Minibinder variants against a cyclic-phosphate processing Receiver domain

The target was the Cyclic-phosphate processing Receiver domain-containing protein from unclassified Caudoviricetes.

Target sequence: MALSDYVLFLDDEREPAESLEHAEVARNYWEFVEIIEELGIPRHVAFDHDIGDDYYNGKKCAEYLAERFYDQPWDAKHFTYSIHSQNPVGAENIRAFLENMKRHFANE

Starting binder sequence: SKVAQLGKKELAKFFAQGFKEFDAKKIMLQGFYLLKKILAQHPELSDKEKNKIILEVMHDFEKLVRAEEKKYLKEKGQ

In silico complex, binder last:
């Protein structure tokens, strides 16, 4: 199965860089979920961690995305991401989670 | 703001209807769709203002949903 041909930029305030100007933008967890439910799994996600809610943050977005890959495991191998959070603990938590996810699906 | 209070009130009314099956994730998403419909009726609000209302209302709604989830799990444990 193929990933959907779009980029999803997650950030509560900032705009994506010029190179990502056509990205879909999610300003919070619920928009992130809504966009993926409507458009499917993006080929790339640019993550922030701090998006205005302590619980429904960028890590929760990554967890939701991983749940989608259990239904579509081939897509996990071809999915890419970047992290632009200025919260170094949050950025590392997202990175560690997503790398563990990719390792899991690489063994499937 | 007045729109945030309207949103809280409408989501509370939605929640008061009850649910055949309690699914916290689904209920939260349904609440979000309802809030988006409310916000669509207020084009005078900027995108930044709308996002601030979403965060406030959804945070408040989550407290309702989590409180009910706890009650449901305790009663199920009976």
């Amino acid at each position: 199965m193929a990933l959907s041909d779009y980029v999803l930029f997650l950030d509560d305030e900032r705009e994506p860089a010029e190179s990502l100007e056509h990205a879909e933008v999610a300003r919070n967890y619920w928009e992130f979920v809504e966009i993926i439910e409507e458009l499917g799994i993006p080929r790339h996600v640019a993550f922030d961690h701090d998006i205005g809610d302590d619980y429904y943050n960028g890590k929760k977005c990554a967890e939701y995305l991983a749940e989608r890959f259990y239904d579509q495991p081939w897509d996990a191998k071809h999915f890419t991401y970047s992290i632009h959070s200025q919260n170094p603990v949050g950025a590392e938590n997202i990175r560690a989670f997503l790398e563990n996810m990719k390792r899991h699906f690489a063994n499937e | 703001s007045k729109v945030a209070q309207l949103g809280k009130k409408e989501l509370a009314k939605f929640f008061a209807q009850g649910f055949k099956e309690f699914d916290a994730k689904k209920i939260m998403l349904q609440g979000f769709y309802l809030l988006k419909k409310i916000l669509a009726q207020h084009p005078e609000l900027s995108d930044k203002e709308k996002n601030k209302i979403i965060l406030e209302v959804m945070h408040d709604f989550e407290k309702l949903v989590r409180a009910e989830e706890k009650k449901y799990l305790k009663e199920k444990g009976q």

All structures and outcomes here were computed, so they are plausible predictions that no experiment has checked.

1. The replacement p.Leu55Tyr, in helix 3 of the starting binder, gave a large predicted gain. Leucine had rested against target Gly52 alone, whereas tyrosine spread across target Asn28, Gly52, Asp53 and Tyr56 and hydrogen-bonded to the backbone of Tyr29 and Tyr56. Binder Asn51 and His59 also gained contacts. A broad ring probably covered this patch of loops better. The variant became the template, the best design so far and the basis for further replacements.

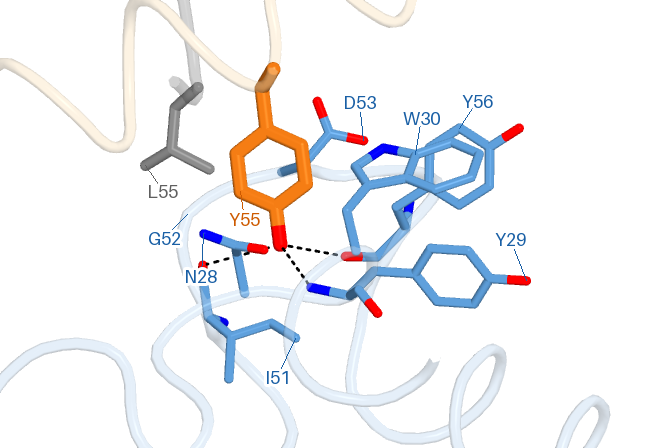
The p.Leu55Tyr site, with the old side chain in gray, the new one in orange, and target residues including Asn28, Tyr29, Gly52, Asp53 and Tyr56 in blue. Only one of the repeated predictions is pictured each time, with dashes for its possible hydrogen bonds; the text counts only contacts that most of the models share.

2. With p.Leu29Met, in helix 2, the binder scored above the template. Leucine had only grazed target Val33, Glu34 and Glu37, while methionine settled against Val33 and Glu34. Its longer, flexible chain seemed to reach the target helix more easily. Binder Asn51 stopped packing against target Asn28, but the variant still became the new template.

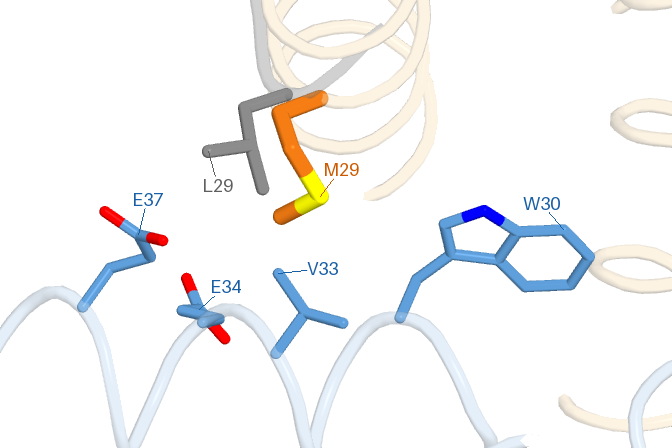
The p.Leu29Met site with target Trp30, Val33, Glu34 and Glu37.

3. In helix 2, p.Phe32Tyr scored about level with the template. Phenylalanine had lain against target Trp30, Glu31 and Glu34, and tyrosine kept Trp30 and Glu34. The shared ring apparently did the useful work, with the hydroxyl finding no partner on the target. Phe32 was retained.

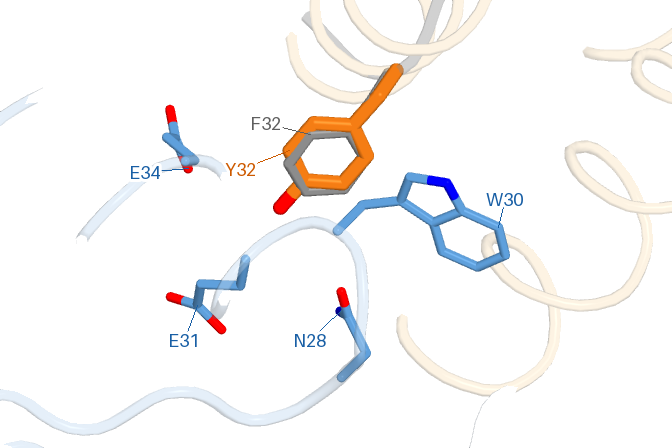
The p.Phe32Tyr site with target Trp30, Glu31 and Glu34.

4. A large predicted loss followed p.Met58Val in helix 3. Both side chains touched target Trp30, so the contacts alone did not explain it. Valine is shorter and less favorable in a helix, and it may have covered the indole ring less fully. The template kept Met58.

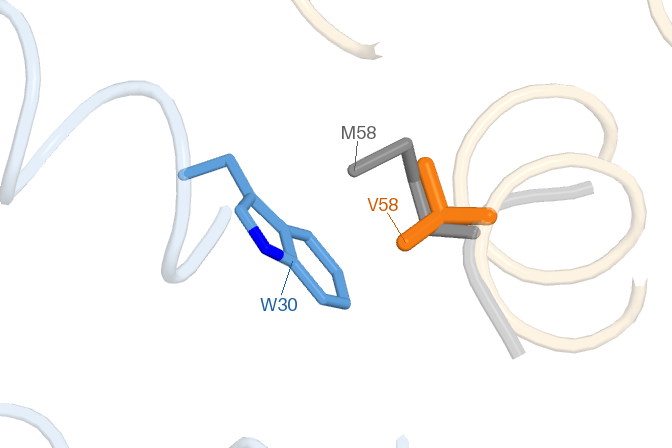
The p.Met58Val site with target Trp30.

5. The variant p.Met29Ser was a poorer predicted binder than the template. Methionine had leaned on target Val33 and Glu34, but serine made no lasting contact, and binder Tyr33 also lost touch with Glu34. As with leucine, the result suggested that this position needed nonpolar reach. Met29 stayed.

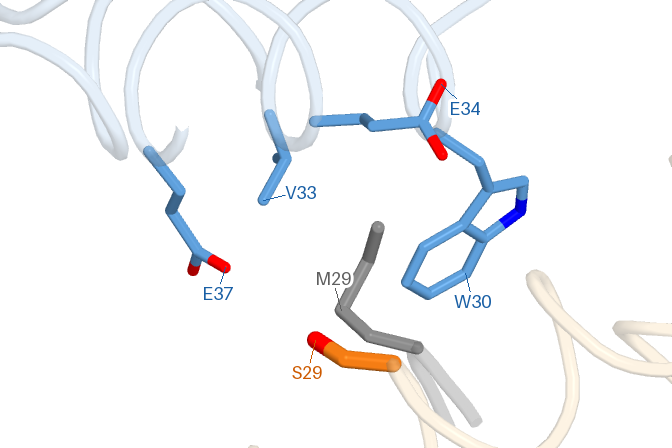
The p.Met29Ser site with target Trp30, Val33, Glu34 and Glu37.

6. Introducing p.Tyr33Arg in helix 2 produced a predicted gain. Tyrosine had simply rested against target Glu34, whereas arginine formed salt bridges with Glu34 and Glu37. A long, positively charged side chain was a plausible match for these glutamates, which sit one helical turn apart. This variant became the template, carrying Met29, Arg33 and Tyr55.

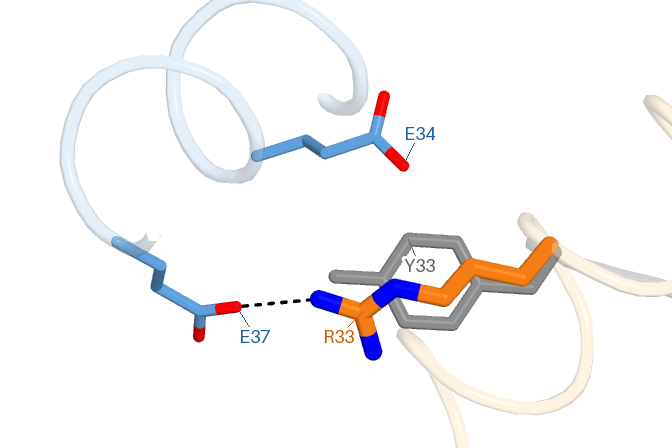
The p.Tyr33Arg site with target Glu34 and Glu37.

7. The helix 3 replacement p.Glu62Trp scored below the template. Glutamate had both touched target Tyr56 and hydrogen-bonded to it. Tryptophan lay against the target's Tyr55 and Tyr56 without that bond. The binder's own Tyr55 gained packing with target Ile51, while binder His59 lost its contact with target Tyr56. The added ring surface apparently could not make up for the lost interactions, and Glu62 was kept.

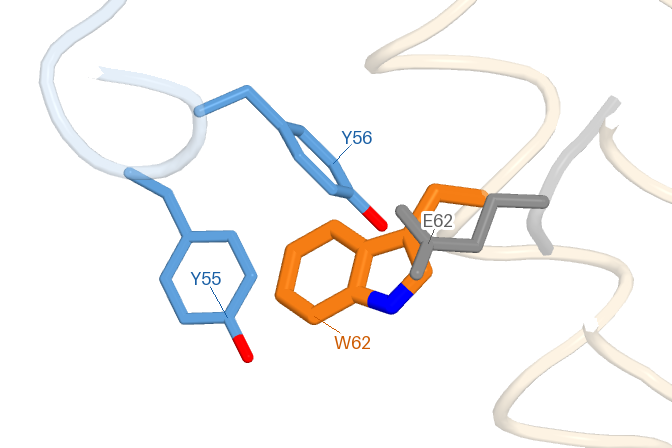
The p.Glu62Trp site with target Tyr55 and Tyr56.

8. With p.Phe32Met, the design scored far below the template. Methionine still reached target Trp30 but gave up phenylalanine's contacts with Glu31 and Glu34. Since tyrosine had been tolerated here, the likely requirement was a flat, rigid ring spanning Trp30 and Glu34, which a flexible nonpolar chain could not supply. The replacement was dropped.

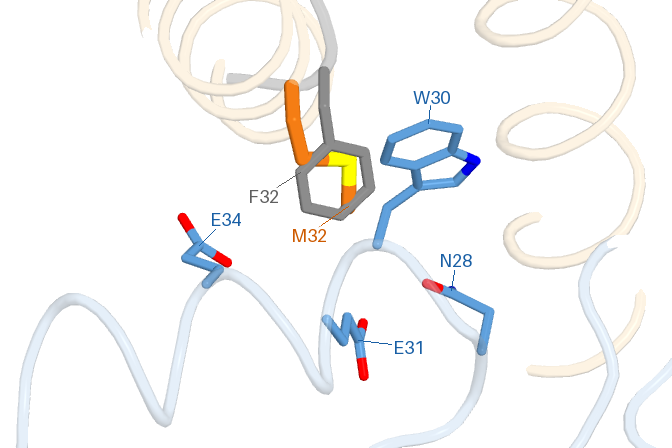
The p.Phe32Met site with target Trp30, Glu31 and Glu34.

9. Predicted binding was essentially unchanged by p.Tyr55Phe. In this template, tyrosine hydrogen-bonded to the backbone of target Tyr29, Ile51 and Tyr56. Phenylalanine lost these bonds and the packing with Tyr56, but still covered Asn28, Gly52 and Asp53 and added packing with Trp30 and Ile51. The ring therefore seemed to matter more than the hydroxyl, although the new contacts may have offset the missing bonds. Tyr55 remained in the binder.

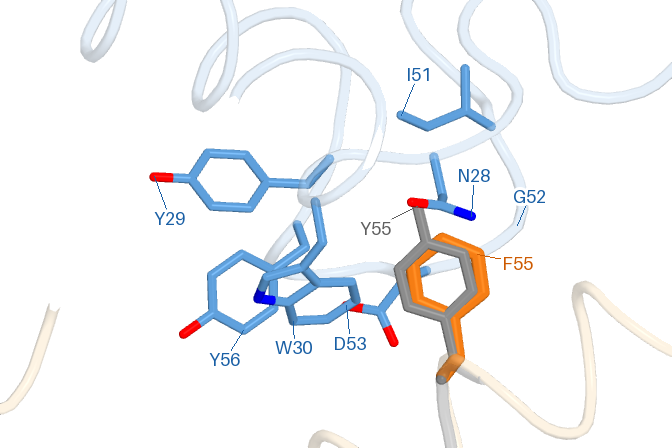
The p.Tyr55Phe site with target Asn28, Trp30, Ile51, Gly52, Asp53 and Tyr56.

10. The replacement p.Met58Val, now made in the template containing Arg33, gave a predicted loss, though a smaller one than before. Valine again touched target Trp30, as methionine did, leaving the contacts uninformative. The repeated direction suggested that methionine's length or shape suited the site in either background, and Met58 was retained.

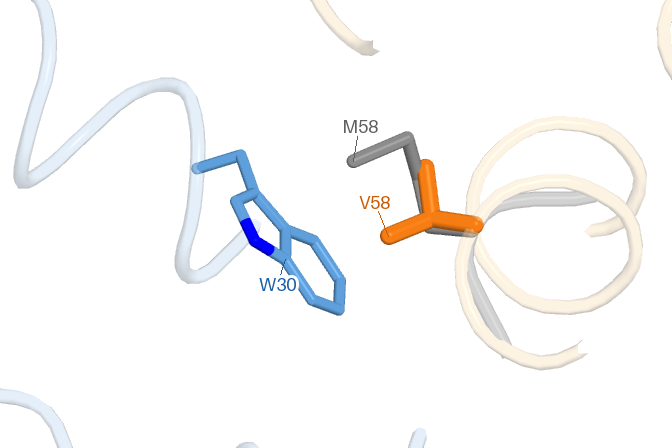
The p.Met58Val site beside target Trp30.

11. The binder carrying p.Tyr55Gln scored below the template. Glutamine kept a hydrogen bond to the backbone of target Ile51 and stayed against Gly52 and Asp53, but lost tyrosine's contacts with Asn28, Tyr29 and Tyr56. Given that phenylalanine had managed without hydrogen bonds, the missing ring surface was the likelier cause. The template was unchanged.

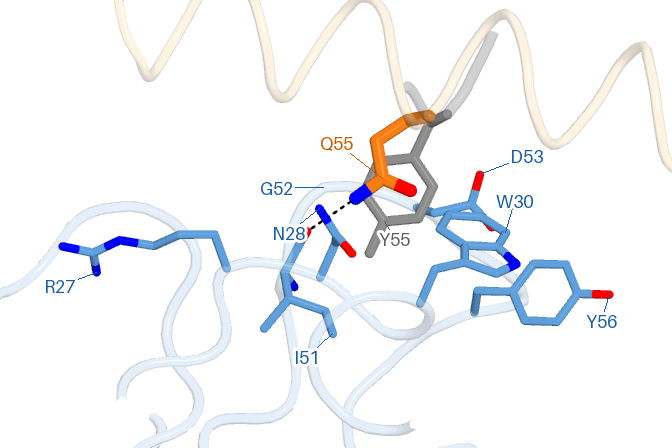
The p.Tyr55Gln site with target Asn28, Ile51, Gly52, Asp53 and Tyr56.

12. In helix 3, p.Lys48Leu brought neither a predicted gain nor a loss. Lysine's salt bridge with target Glu13, a loop residue, gave way to simple packing of leucine against the same glutamate. The charge pair may have contributed little, as is common for salt bridges exposed to water. Lys48 was left in place.

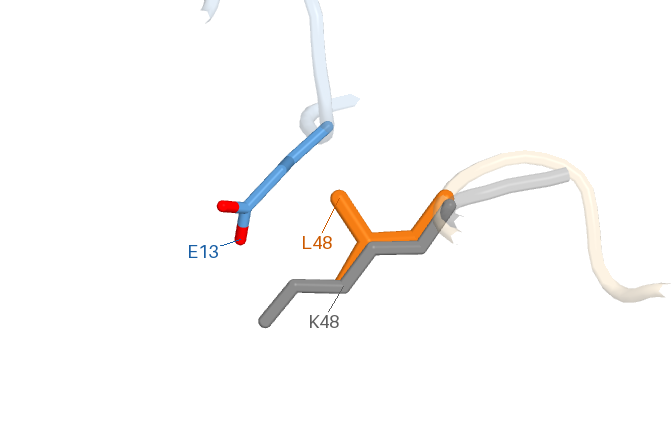
The p.Lys48Leu site with target Glu13.

13. A poorer predicted binder resulted from p.Tyr55Arg. Arginine lay along target Gly52 and Asp53 and hydrogen-bonded to the Gly52 backbone, but lacked tyrosine's other contacts and formed no salt bridge with Asp53. Binder Asn51 also stopped packing against target Arg27. Length and positive charge did not appear to substitute for an aromatic ring, and the variant was set aside.

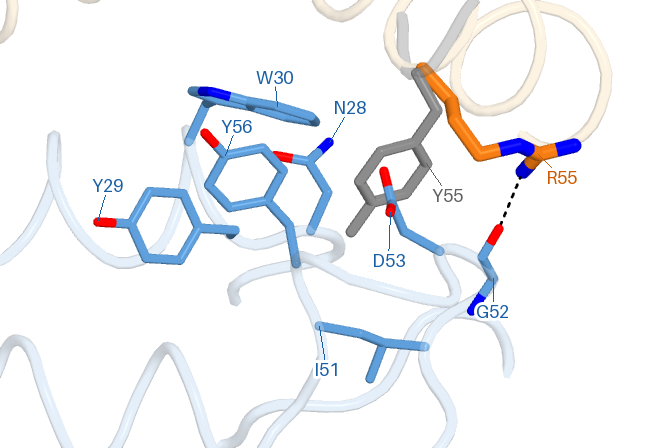
The p.Tyr55Arg site with target Asn28, Gly52, Asp53 and Tyr56.

14. Restoring the starting residue with p.Tyr55Leu led to a predicted loss. Leucine again touched only target Gly52, giving up tyrosine's wider coverage and all its backbone hydrogen bonds. Alongside the phenylalanine result, this implied that the site favored a broad ring over nonpolar character alone. The template kept Tyr55.

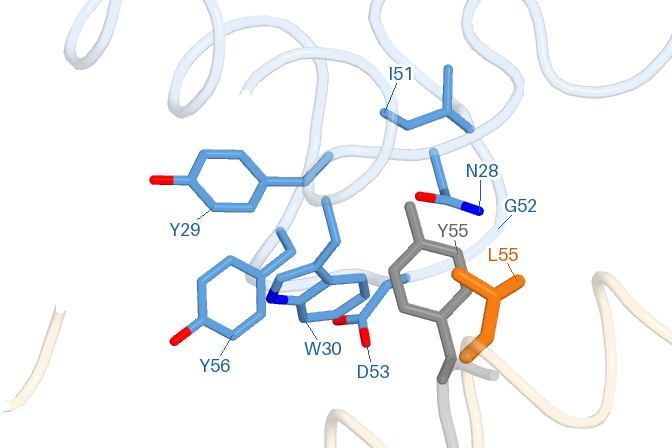
The p.Tyr55Leu site with target Asn28, Gly52, Asp53 and Tyr56.

15. The replacement p.Glu44Ser, in a binder loop, scored much the same as the template. Neither glutamate nor serine was in stable contact with the target, which probably explained why removing a negative charge made so little difference. It was not carried forward.

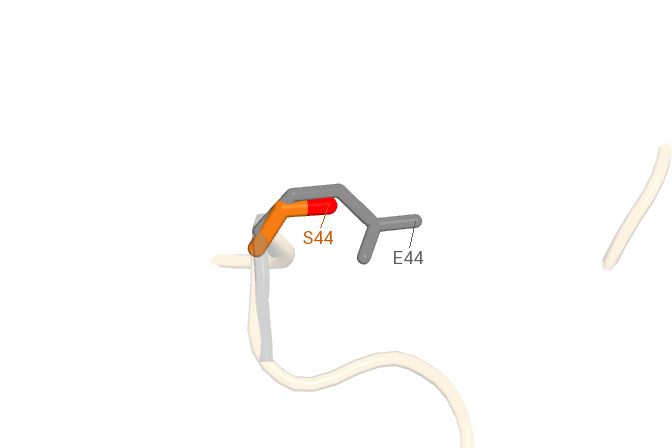
The p.Glu44Ser site, with no target residue near enough to be drawn.

16. For p.Glu62Met, the outcome was a predicted loss. Methionine preserved the packing against target Tyr56 but not glutamate's hydrogen bond. With no other contact changing, this pointed more directly than tryptophan had to the value of a polar partner for that tyrosine. Glu62 stayed.

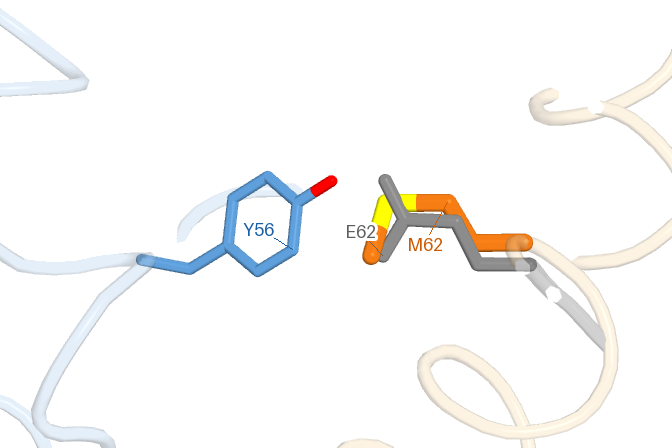
The p.Glu62Met site with target Tyr56.

17. The variant p.Glu62Ile was a poorer predicted binder than the template. Isoleucine touched target Trp30 as well as Tyr56, but could not hydrogen-bond to the tyrosine, and binder Asn51 lost its packing against target Arg27. Aromatic, linear and branched side chains had all fallen short here, and the missing glutamate hydrogen bond was a plausible common cause. The template was retained.

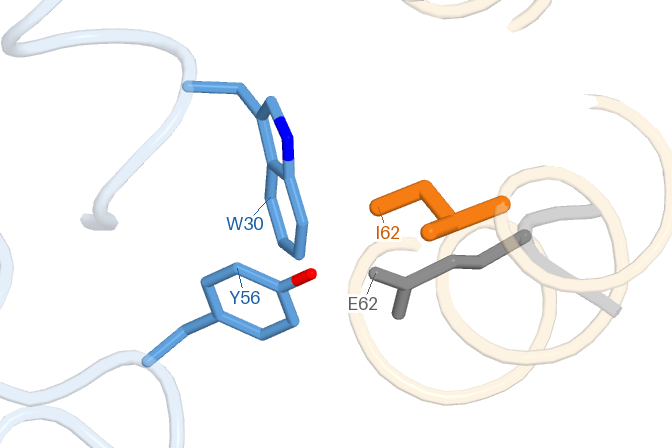
The p.Glu62Ile site with target Trp30 and Tyr56.

18. With p.Asn51His, in helix 3, the binder scored below the template. Asparagine had rested against target Arg27 and hydrogen-bonded to its backbone and to Asn28. Histidine kept the backbone bond, added another to the backbone of target Ile51 and touched Asp12, but lost the Asn28 bond and the Arg27 packing. The salt bridge from binder Lys48 to target Glu13 also disappeared, though leucine had shown it could be spared. The compact amide probably fitted this loop better, and Asn51 was kept.

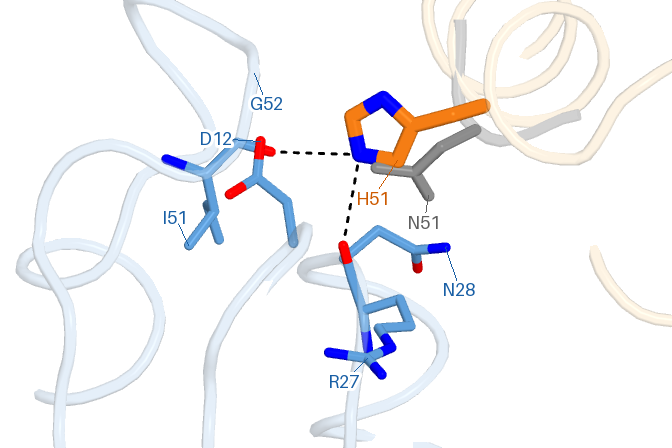
The p.Asn51His site with target Asp12, Arg27, Asn28 and Ile51.

The best design overall was variant 6, p.Leu29Met/p.Tyr33Arg/p.Leu55Tyr. It scored far above the starting binder, and its interface was predicted with confidence.

Final binder sequence: SKVAQLGKKELAKFFAQGFKEFDAKKIMMQGFRLLKKILAQHPELSDKEKNKIIYEVMHDFEKLVRAEEKKYLKEKGQ

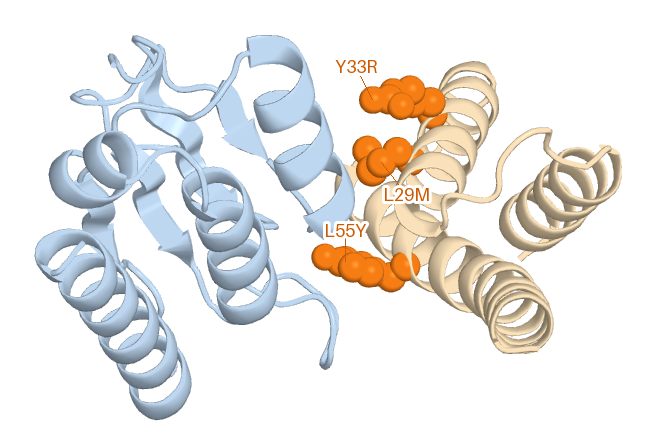
The whole final complex, with the target in pale blue, the binder in pale orange and the side chains that differ from the start as orange spheres.

Against the target helix bearing Trp30, the predictions favored an aromatic ring at binder position 32, either phenylalanine or tyrosine, and long nonpolar methionines at 29 and 58. These surrounded target Trp30 together with binder Ile54, while Met29 also reached target Val33. Nearby, they favored arginine at 33, paired with target Glu34 and Glu37. Binder Lys36 and Lys25 added salt bridges to target Glu34 and Glu67, but were never varied.

Against the target loops, the predictions favored tyrosine or phenylalanine at binder position 55, lying over target Asn28, Gly52 and Asp53. They also favored specific polar partners on either side: asparagine at 51 for target Arg27 and Asn28, and glutamate at 62 for target Tyr56. Binder His59 hydrogen-bonded to target Asp53 but went untested, and positions 44 and 48 tolerated the replacements tried.

The changes to avoid, by these predictions, were removing the ring at 32 or 55, shortening the methionines at 29 or 58, putting histidine at 51, and trading the hydrogen bond at 62 for nonpolar bulk.